Target, a DUF1828 domain-containing protein from Vagococcus: MTYAELLLLSDHYDDEKEFLGDGYFRLRQKDGQHYELAYLKADACGTTSVNPQITVEVIDKKVRAVSLLDLFSTPVRNISESEATETLLEQELVALVLKFKAAKDL

Starting antibody Fv, with VH and VL each numbered sequentially: VH: EVKLEESGGGLVQPGGSMKLSCVASGFTFSKGFVNWVRQSPEKGLDWVAEILNKKNNYVTHYAESVKGRFTISRDDSKNSVYLQMNNLRPEDTGIYYCTPGTRLTAYWGQGTLVTVSA VL: DVVMTQTPLSLPVSLGDQASISCRSSQSLLSDTGTVLLHWFLQKPGQSPKLLIYKVSKRASGVPERFSGSGSGTDFTLKISRVEAEDLGVYFCSQITYFPFTFGGGTKLEIK

Structure prediction before any mutation:
């Protein structure tokens, strides 16, 4: 994803989850270089679980996926960046971004 | 009802300084990003600067042609955005617009004219 | 930076004609997430620019159906099926897919 796309999404989503269609969407800045994009679904405990949450790092206006957490899947996924996971993290980021864009026709 | 009003333009000598203001009424800037875009007969439309909202720590972006000379700022309590322009050059001449909202620039004020001439 | 090139610079027409305006980008505006943020604006004489078409082909609120946008990659087109007097002015394309945001040089639609 481009830095311009990240900022576009950040302008339309809040750090508090928002129900859109069949699940919840959240986008929040963790610190000066990290953003979290999350899709959340109702779980069996009456709360919501991320499915997934992806953390991106922004350096020099370049966006890079650095971790993925999925607490809704069985088994749970907790993926950190590495040479082996870089492609998977970027593919998952594209899929999550498309979900965000579709939910608000962006 | 929704109105953007740019002000502060005028005639200035090269090397001079000027501060532009943009005030919104009928809606609130505080949740949105704000951009400055300028229009000149010779160069057409060019994007100048952007300031993000409070959620995004008021991060600023500048076109390369104005970086180091211009400073965008905002005062959400006054529903206002500002552009401080220093070391002005003849090529900075143009009509300056502020554009609220989501980078789509769907809504533009009437603009304020800046003329940089010896 | 993405350079946006519009053709023609001036387009003389008769009322009721079809008009076609081209916008070409120096690189593809299609991001890896499928985003193409290519917009068209109309600036009538004495007015500020107003959004006409967004995301290549979507009409802004209140824009008549005679306006249509199309294109992909680097080549984009705005069409007016039957030009009316209120359509006269300068048309701009812009892209916001990539930072910094850039605009085409404009196409003046005028009566011949």
């Amino acid at each position: 994803m481009t830095y311009a796309e990240l900022l576009l999404l950040s302008d339309h989503y809040d750090d508090e989850k928002e129900f859109l269609g069949d699940g919840y969407f959240r986008l929040r800045q963790k610190d000066g270089q990290h953003y979290e994009l999350a899709y959340l679904k109702a779980d069996a405990c009456g709360t919501t679980s991320v499915n997934p949450q992806i953390t991106v790092e922004v350096i020099d206006k370049k966006v890079r996926a650095v971790s993925l957490l999925d607490l809704f899947s069985t088994p749970v996924r907790n993926i950190s960046e590495s040479e082996a996971t870089e492609t998977l993290l970027e593919q998952e980021l594209v899929a999550l971004v498309l979900k965000f864009k579709a939910a608000k026709d962006l | 009802e929704v109105k953007l009003e740019e002000s502060g333009g005028g005639l200035v000598q090269p090397g001079g300084s000027m501060k532009l203001s943009c005030v919104a009424s009928g809606f609130t800037f505080s949740k949105g990003f704000v951009n400055w875009v300028r229009q000149s007969p010779e160069k057409g439309l060019d994007w100048v600067a952007e300031i993000l909202n409070k959620k995004n720590n008021y991060v600023t972006h500048y076109a390369e042609s104005v970086k180091g000379r211009f400073t965008i700022s905002r005062d959400d309590s006054k529903n206002s955005v500002y552009l401080q322009m220093n070391n002005l050059r003849p090529e900075d001449t143009g009509i300056y617009y502020c554009t609220p909202g989501t980078r789509l620039t769907a809504y533009w004020g009437q603009g304020t004219l800046v003329t940089v001439s010896a | 930076d993405v350079v946006m090139t519009q053709t023609p610079l001036s387009l003389p027409v008769s009322l009721g004609d079809q008009a076609s305006i081209s916008c070409r980008s120096s690189q593809s505006l299609l991001s890896d997430t499928g985003t193409v943020l290519l917009h068209w604006f109309l600036q009538k004489p004495g007015q500020s620019p107003k959004l006409l078409i967004y995301k290549v082909s979507k009409r802004a609120s209140g824009v008549p159906e005679r306006f249509s946008g199309s294109g992909s990659g680097t080549d984009f087109t705005l069409k007016i099926s039957r030009v009316e007097a209120e359509d006269l002015g300068v048309y701009f394309c812009s892209q916001i897919t990539y930072f910094p945001f850039t605009f085409g040089g404009g196409t003046k639609l005028e009566i011949k």

All structures and outcomes described here are computed predictions, not experimental measurements.

The first candidate carries VL K55R in CDR-L2, where lysine hydrogen-bonds to the backbone of target Asp105 and Leu106 and rests against the latter. On assessment, the binder is predicted to outperform the starting design and becomes the current lead. Arginine keeps both interactions with target Leu106, and its guanidinium may suit this chain terminus. Elsewhere, VH His61 gains contact with target Lys61 but several polar interactions disappear, so the contacts do not fully explain the gain.

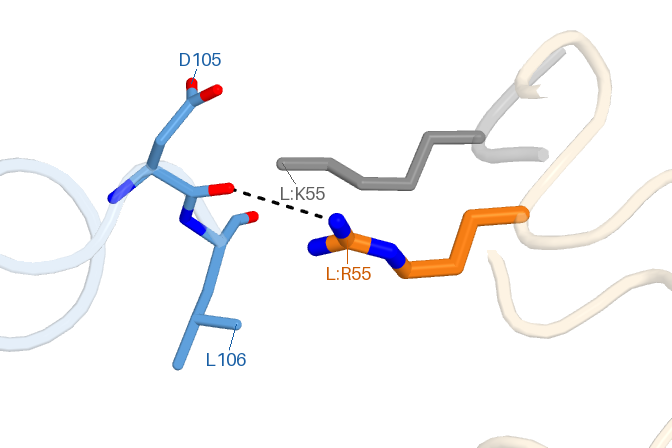
VL K55R beside target Asp105 and Leu106, with the old side chain gray, the new one orange and target residues blue. Each close-up shows one of several predicted models, with close polar atoms joined by dashes; the description keeps to bonds found in a majority of the models.

VH F33T replaces a CDR-H1 phenylalanine that lies against target Leu7. The variant is predicted to bind far worse than the current lead. It cannot be placed reliably on the target; threonine may give up nonpolar contact without supplying anything in return.

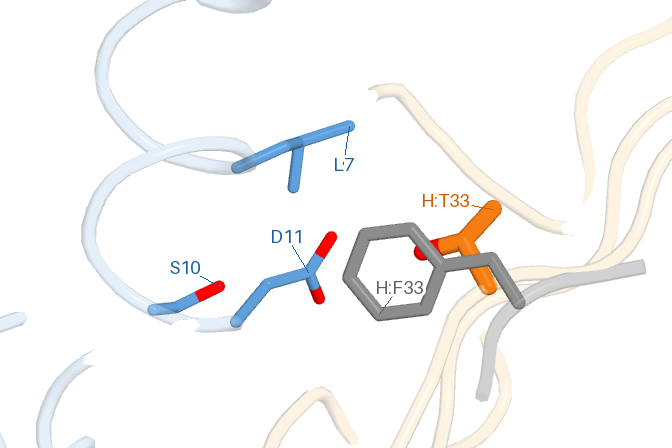
VH F33T with target Leu7, Ser10 and Asp11.

VL S31N and F99A together alter a CDR-L1 serine that hydrogen-bonds to target Glu5 and a CDR-L3 phenylalanine that contacts target Tyr3 and Lys61. As a result, much predicted affinity is lost. No dependable binding geometry emerges. A disturbed hydrogen bond, the missing ring or both could be responsible.

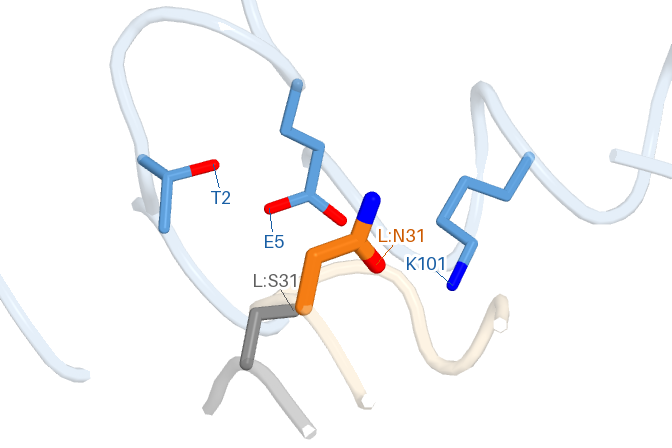
VL S31N, superposed on the earlier design's pose, with target Thr2, Glu5 and Lys101.

VL D32S removes a CDR-L1 aspartate that hydrogen-bonds to the backbone of target Met1 but lies near the like-charged target Glu5. The mutation is expected to weaken binding. Serine only grazes target Met1 and Val94, suggesting that the hydrogen bond is worth more than relief from charge repulsion.

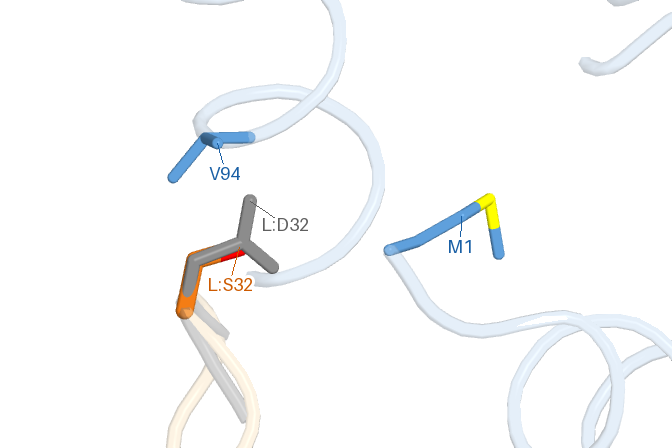
VL D32S with target Met1 and Val94.

The next candidate combines VL T33H and T35E in CDR-L1. Both threonines hydrogen-bond to target Glu5 and Lys101, and VL Thr33 also nestles against target Val94 and Val97. In the prediction, this binder falls far short of the current lead. Its placement is uncertain. Histidine may crowd the valines, and glutamate may be repelled by target Glu5, but the effects cannot be separated.

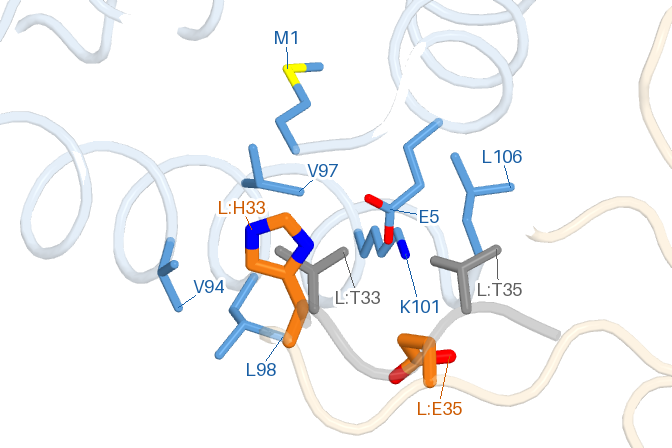
VL T33H and T35E amid target residues including Glu5, Val94, Val97 and Lys101.

VL Y98H changes a CDR-L3 tyrosine that leans on target Thr2. The variant is modelled as binding the target worse. Histidine makes only glancing contact with target Thr2 and Ala4, so the smaller, more polar ring probably covers the start of this helix less well.

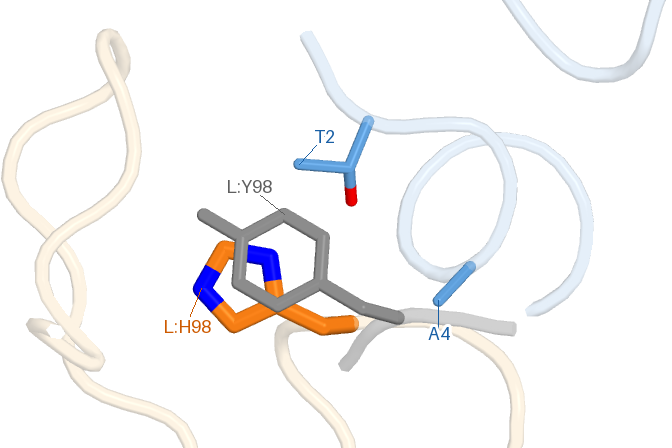
VL Y98H with target Thr2 and Ala4.

VL T35R replaces the threonine that hydrogen-bonds to both target Glu5 and Lys101. With this mutation, computed affinity drops steeply. Arginine merely brushes target Lys101 and Leu106, the binder shifts, and VH Leu52, Asn56 and His61 lose their respective interactions with target Leu7, Tyr35 and Lys61. A short, neutral hydroxyl side chain can partner both an acid and a base, a role for which arginine seems ill suited.

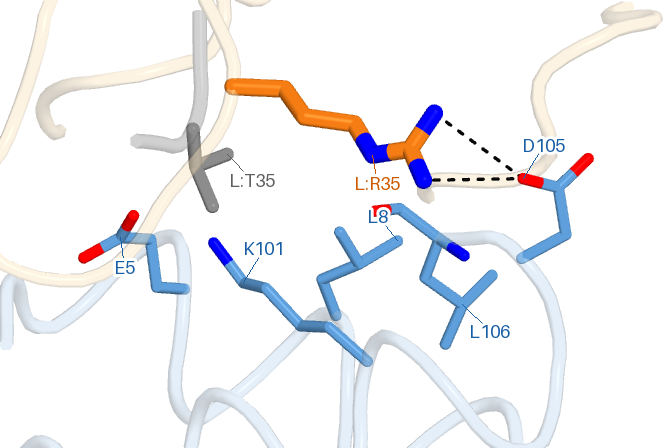
VL T35R with target Glu5, Leu8, Lys101, Asp105 and Leu106.

VH L52F is paired with VL G34S. The CDR-H2 leucine sits against target Leu7, while the CDR-L1 glycine scarcely reaches target Lys101. The pair is expected to weaken binding severely. No trustworthy pose is available to show why; phenylalanine could be too bulky, or the loop could need a backbone conformation that favors glycine.

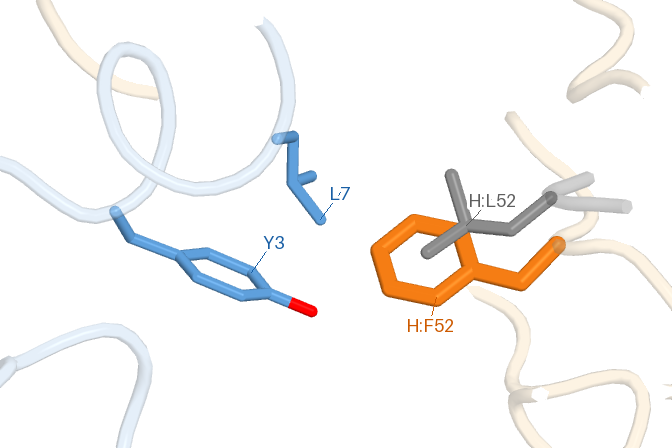
VH L52F, superposed on the earlier design's pose, with target Tyr3 and Leu7.

VL F99Y adds a hydroxyl to the ring that contacts target Tyr3 and Lys61. When assessed, the binder is predicted to underperform the current lead by a wide margin. The modelled complex is too uncertain for its contacts to explain the cost of so small a change.

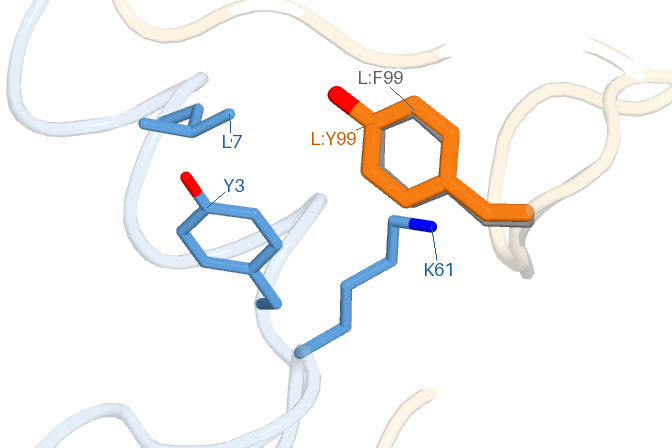
VL F99Y, superposed on the earlier design's pose, with target Tyr3, Leu7 and Lys61.

VL F99Y is next combined with VL T97D. In the current lead, the phenylalanine meets target Tyr3 and Lys61, and the threonine, also in CDR-L3, skims target Thr2 and Ala4. The double variant is predicted to bind better and becomes the current lead, retaining VL K55R. The new residues make the same contacts as the old, leaving the gain unexplained. Because F99Y alone fares so poorly, the aspartate appears to make the difference alongside tyrosine, although its effect alone is untested.

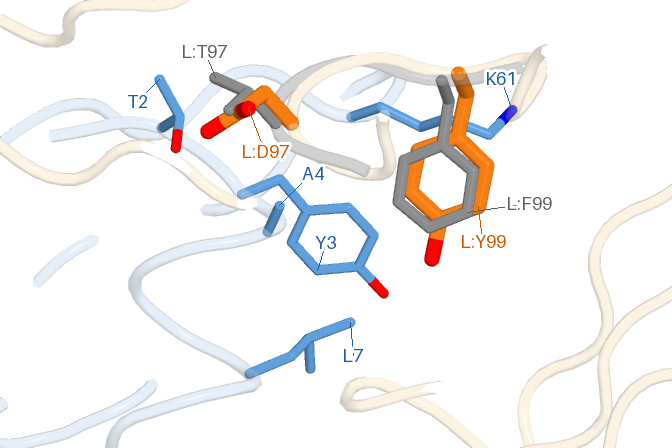
VL T97D and F99Y with target Thr2, Tyr3, Ala4, Leu7 and Lys61.

VL T35Y and Y99W enlarge both the threonine between target Glu5 and Lys101 and the tyrosine against target Tyr3 and Lys61. The result is a large loss of predicted affinity. No credible pose is obtained, and crowding at either site is plausible.

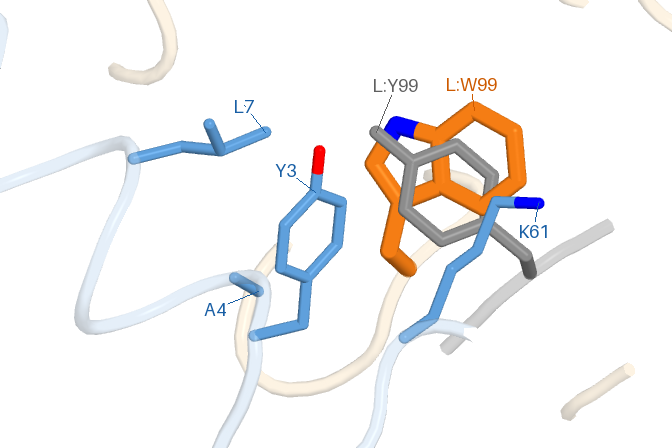
VL Y99W with target Tyr3, Ala4, Leu7 and Lys61.

VH F33D and N56H change the phenylalanine on target Leu7 and a CDR-H2 asparagine that hydrogen-bonds to target Tyr35. Together they are expected to strengthen binding, and both enter the current lead. Histidine preserves the hydrogen bond and adds ring contact with target Leu7 and Tyr35, whereas aspartate lies near the like-charged target Asp11. The histidine may replace the packing that phenylalanine supplied, but neither mutation can be credited separately.

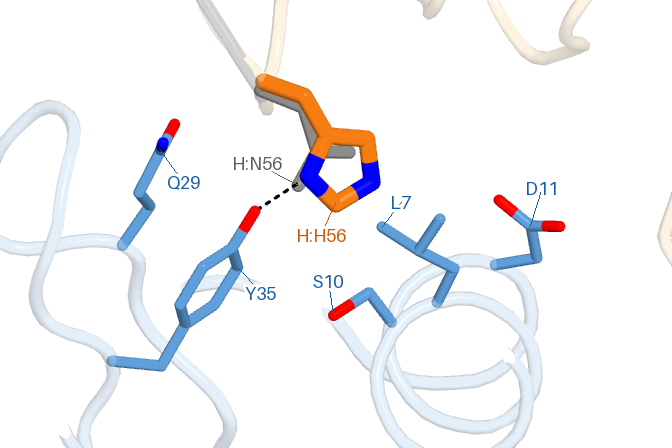
VH N56H with target Leu7, Ser10, Asp11, Gln29 and Tyr35.

VL R55H exchanges the arginine that now hydrogen-bonds to the backbone of target Asp105 and Leu106 and lies along the latter. This binder is predicted to underperform the current lead. Histidine contacts target Leu8 instead, and VL Lys58 picks up a hydrogen bond to the target Asp105 backbone. Shorter and mostly neutral, histidine probably holds the target's C terminus less well than arginine or lysine.

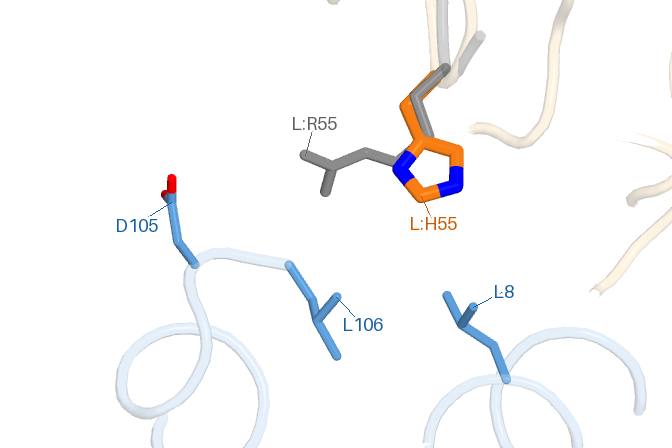
VL R55H with target Leu8, Asp105 and Leu106.

VH K31E reverses the charge of a CDR-H1 residue with no persistent target contact. The variant is computed to bind worse. Glutamate likewise finds no stable partner, but VH Lys55 loses its salt bridge to target Asp15 and its hydrogen bond to the target Leu27 backbone. Added negative charge may act indirectly against this acidic surface.

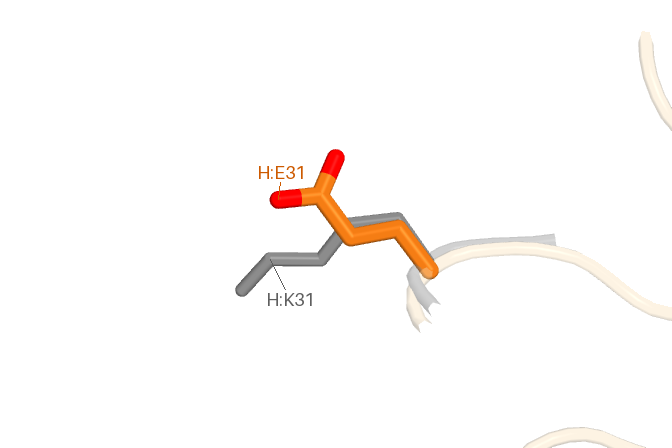
VH K31E, with no target residue near enough to be drawn.

VL R55K and Y98F replace the arginine that grips target Asp105 and Leu106 and the tyrosine resting on target Thr2. Predicted affinity is neither appreciably gained nor lost, and the current lead is kept. Lysine retains a hydrogen bond to the target Leu106 backbone, while phenylalanine lightly touches target Thr2. The pair seems tolerated, although the contacts do not explain why arginine's earlier advantage is not evident here.

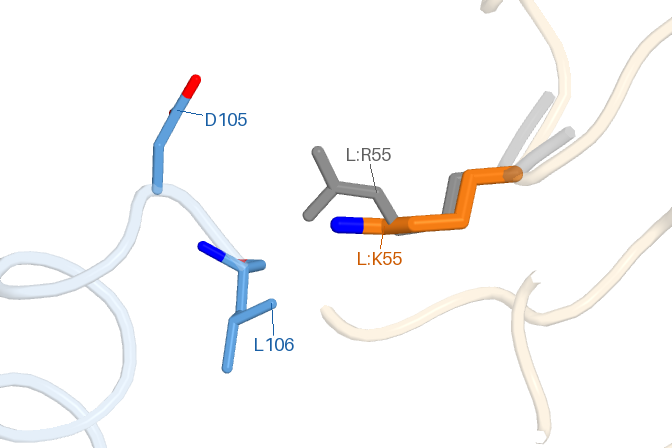
VL R55K with target Asp105 and Leu106.

The best design overall carries VH F33D and N56H with VL K55R, T97D and F99Y: VH: EVKLEESGGGLVQPGGSMKLSCVASGFTFSKGDVNWVRQSPEKGLDWVAEILNKKHNYVTHYAESVKGRFTISRDDSKNSVYLQMNNLRPEDTGIYYCTPGTRLTAYWGQGTLVTVSA VL: DVVMTQTPLSLPVSLGDQASISCRSSQSLLSDTGTVLLHWFLQKPGQSPKLLIYRVSKRASGVPERFSGSGSGTDFTLKISRVEAEDLGVYFCSQIDYYPFTFGGGTKLEIK

It is predicted to bind far better than the starting design, with moderate confidence in the modelled interface.

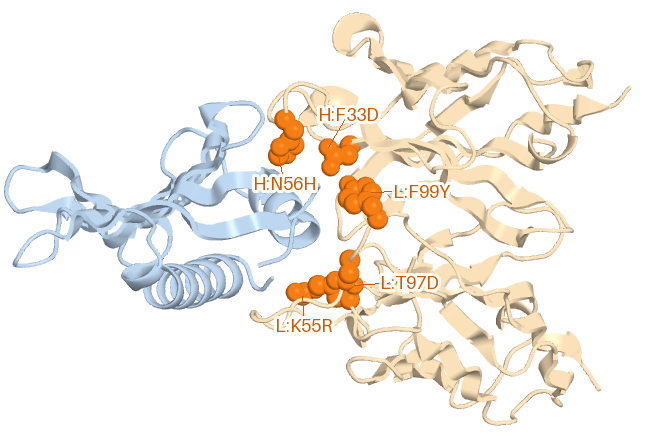
The final complex, with the target pale blue, the binder pale orange and side chains that differ from the start as orange spheres.

The predictions favor a binder that covers the target's N-terminal helix and hydrogen-bonds around its edges. VH Leu52, His56, Arg103 and Leu104 cover target Leu7 and Leu8, with VH His56 also bonding to target Tyr35. Losing the ring at VH position 33 is favorable only in the combination of F33D with N56H. VH Lys55 supplies a long cation for target Asp15 and nearby backbone, and lysine is preferred to glutamate at VH position 31.

In VL, the predictions favor compact polar residues near target Met1, Glu5 and Lys101, namely VL Asp32, Thr33 and Thr35. VL position 55 suits a long, positive side chain, arginine or perhaps lysine, that reaches the target's C terminus. Six-membered aromatic rings suit VL positions 98 and 99 against target Thr2, Tyr3 and Lys61, with VL Tyr99 favored only alongside VL Asp97. The changes to avoid, on these predictions, are bulky or charged replacements for the CDR-L1 threonines, loss of the VL Asp32 hydrogen bond, and histidine at VL position 55 or 98.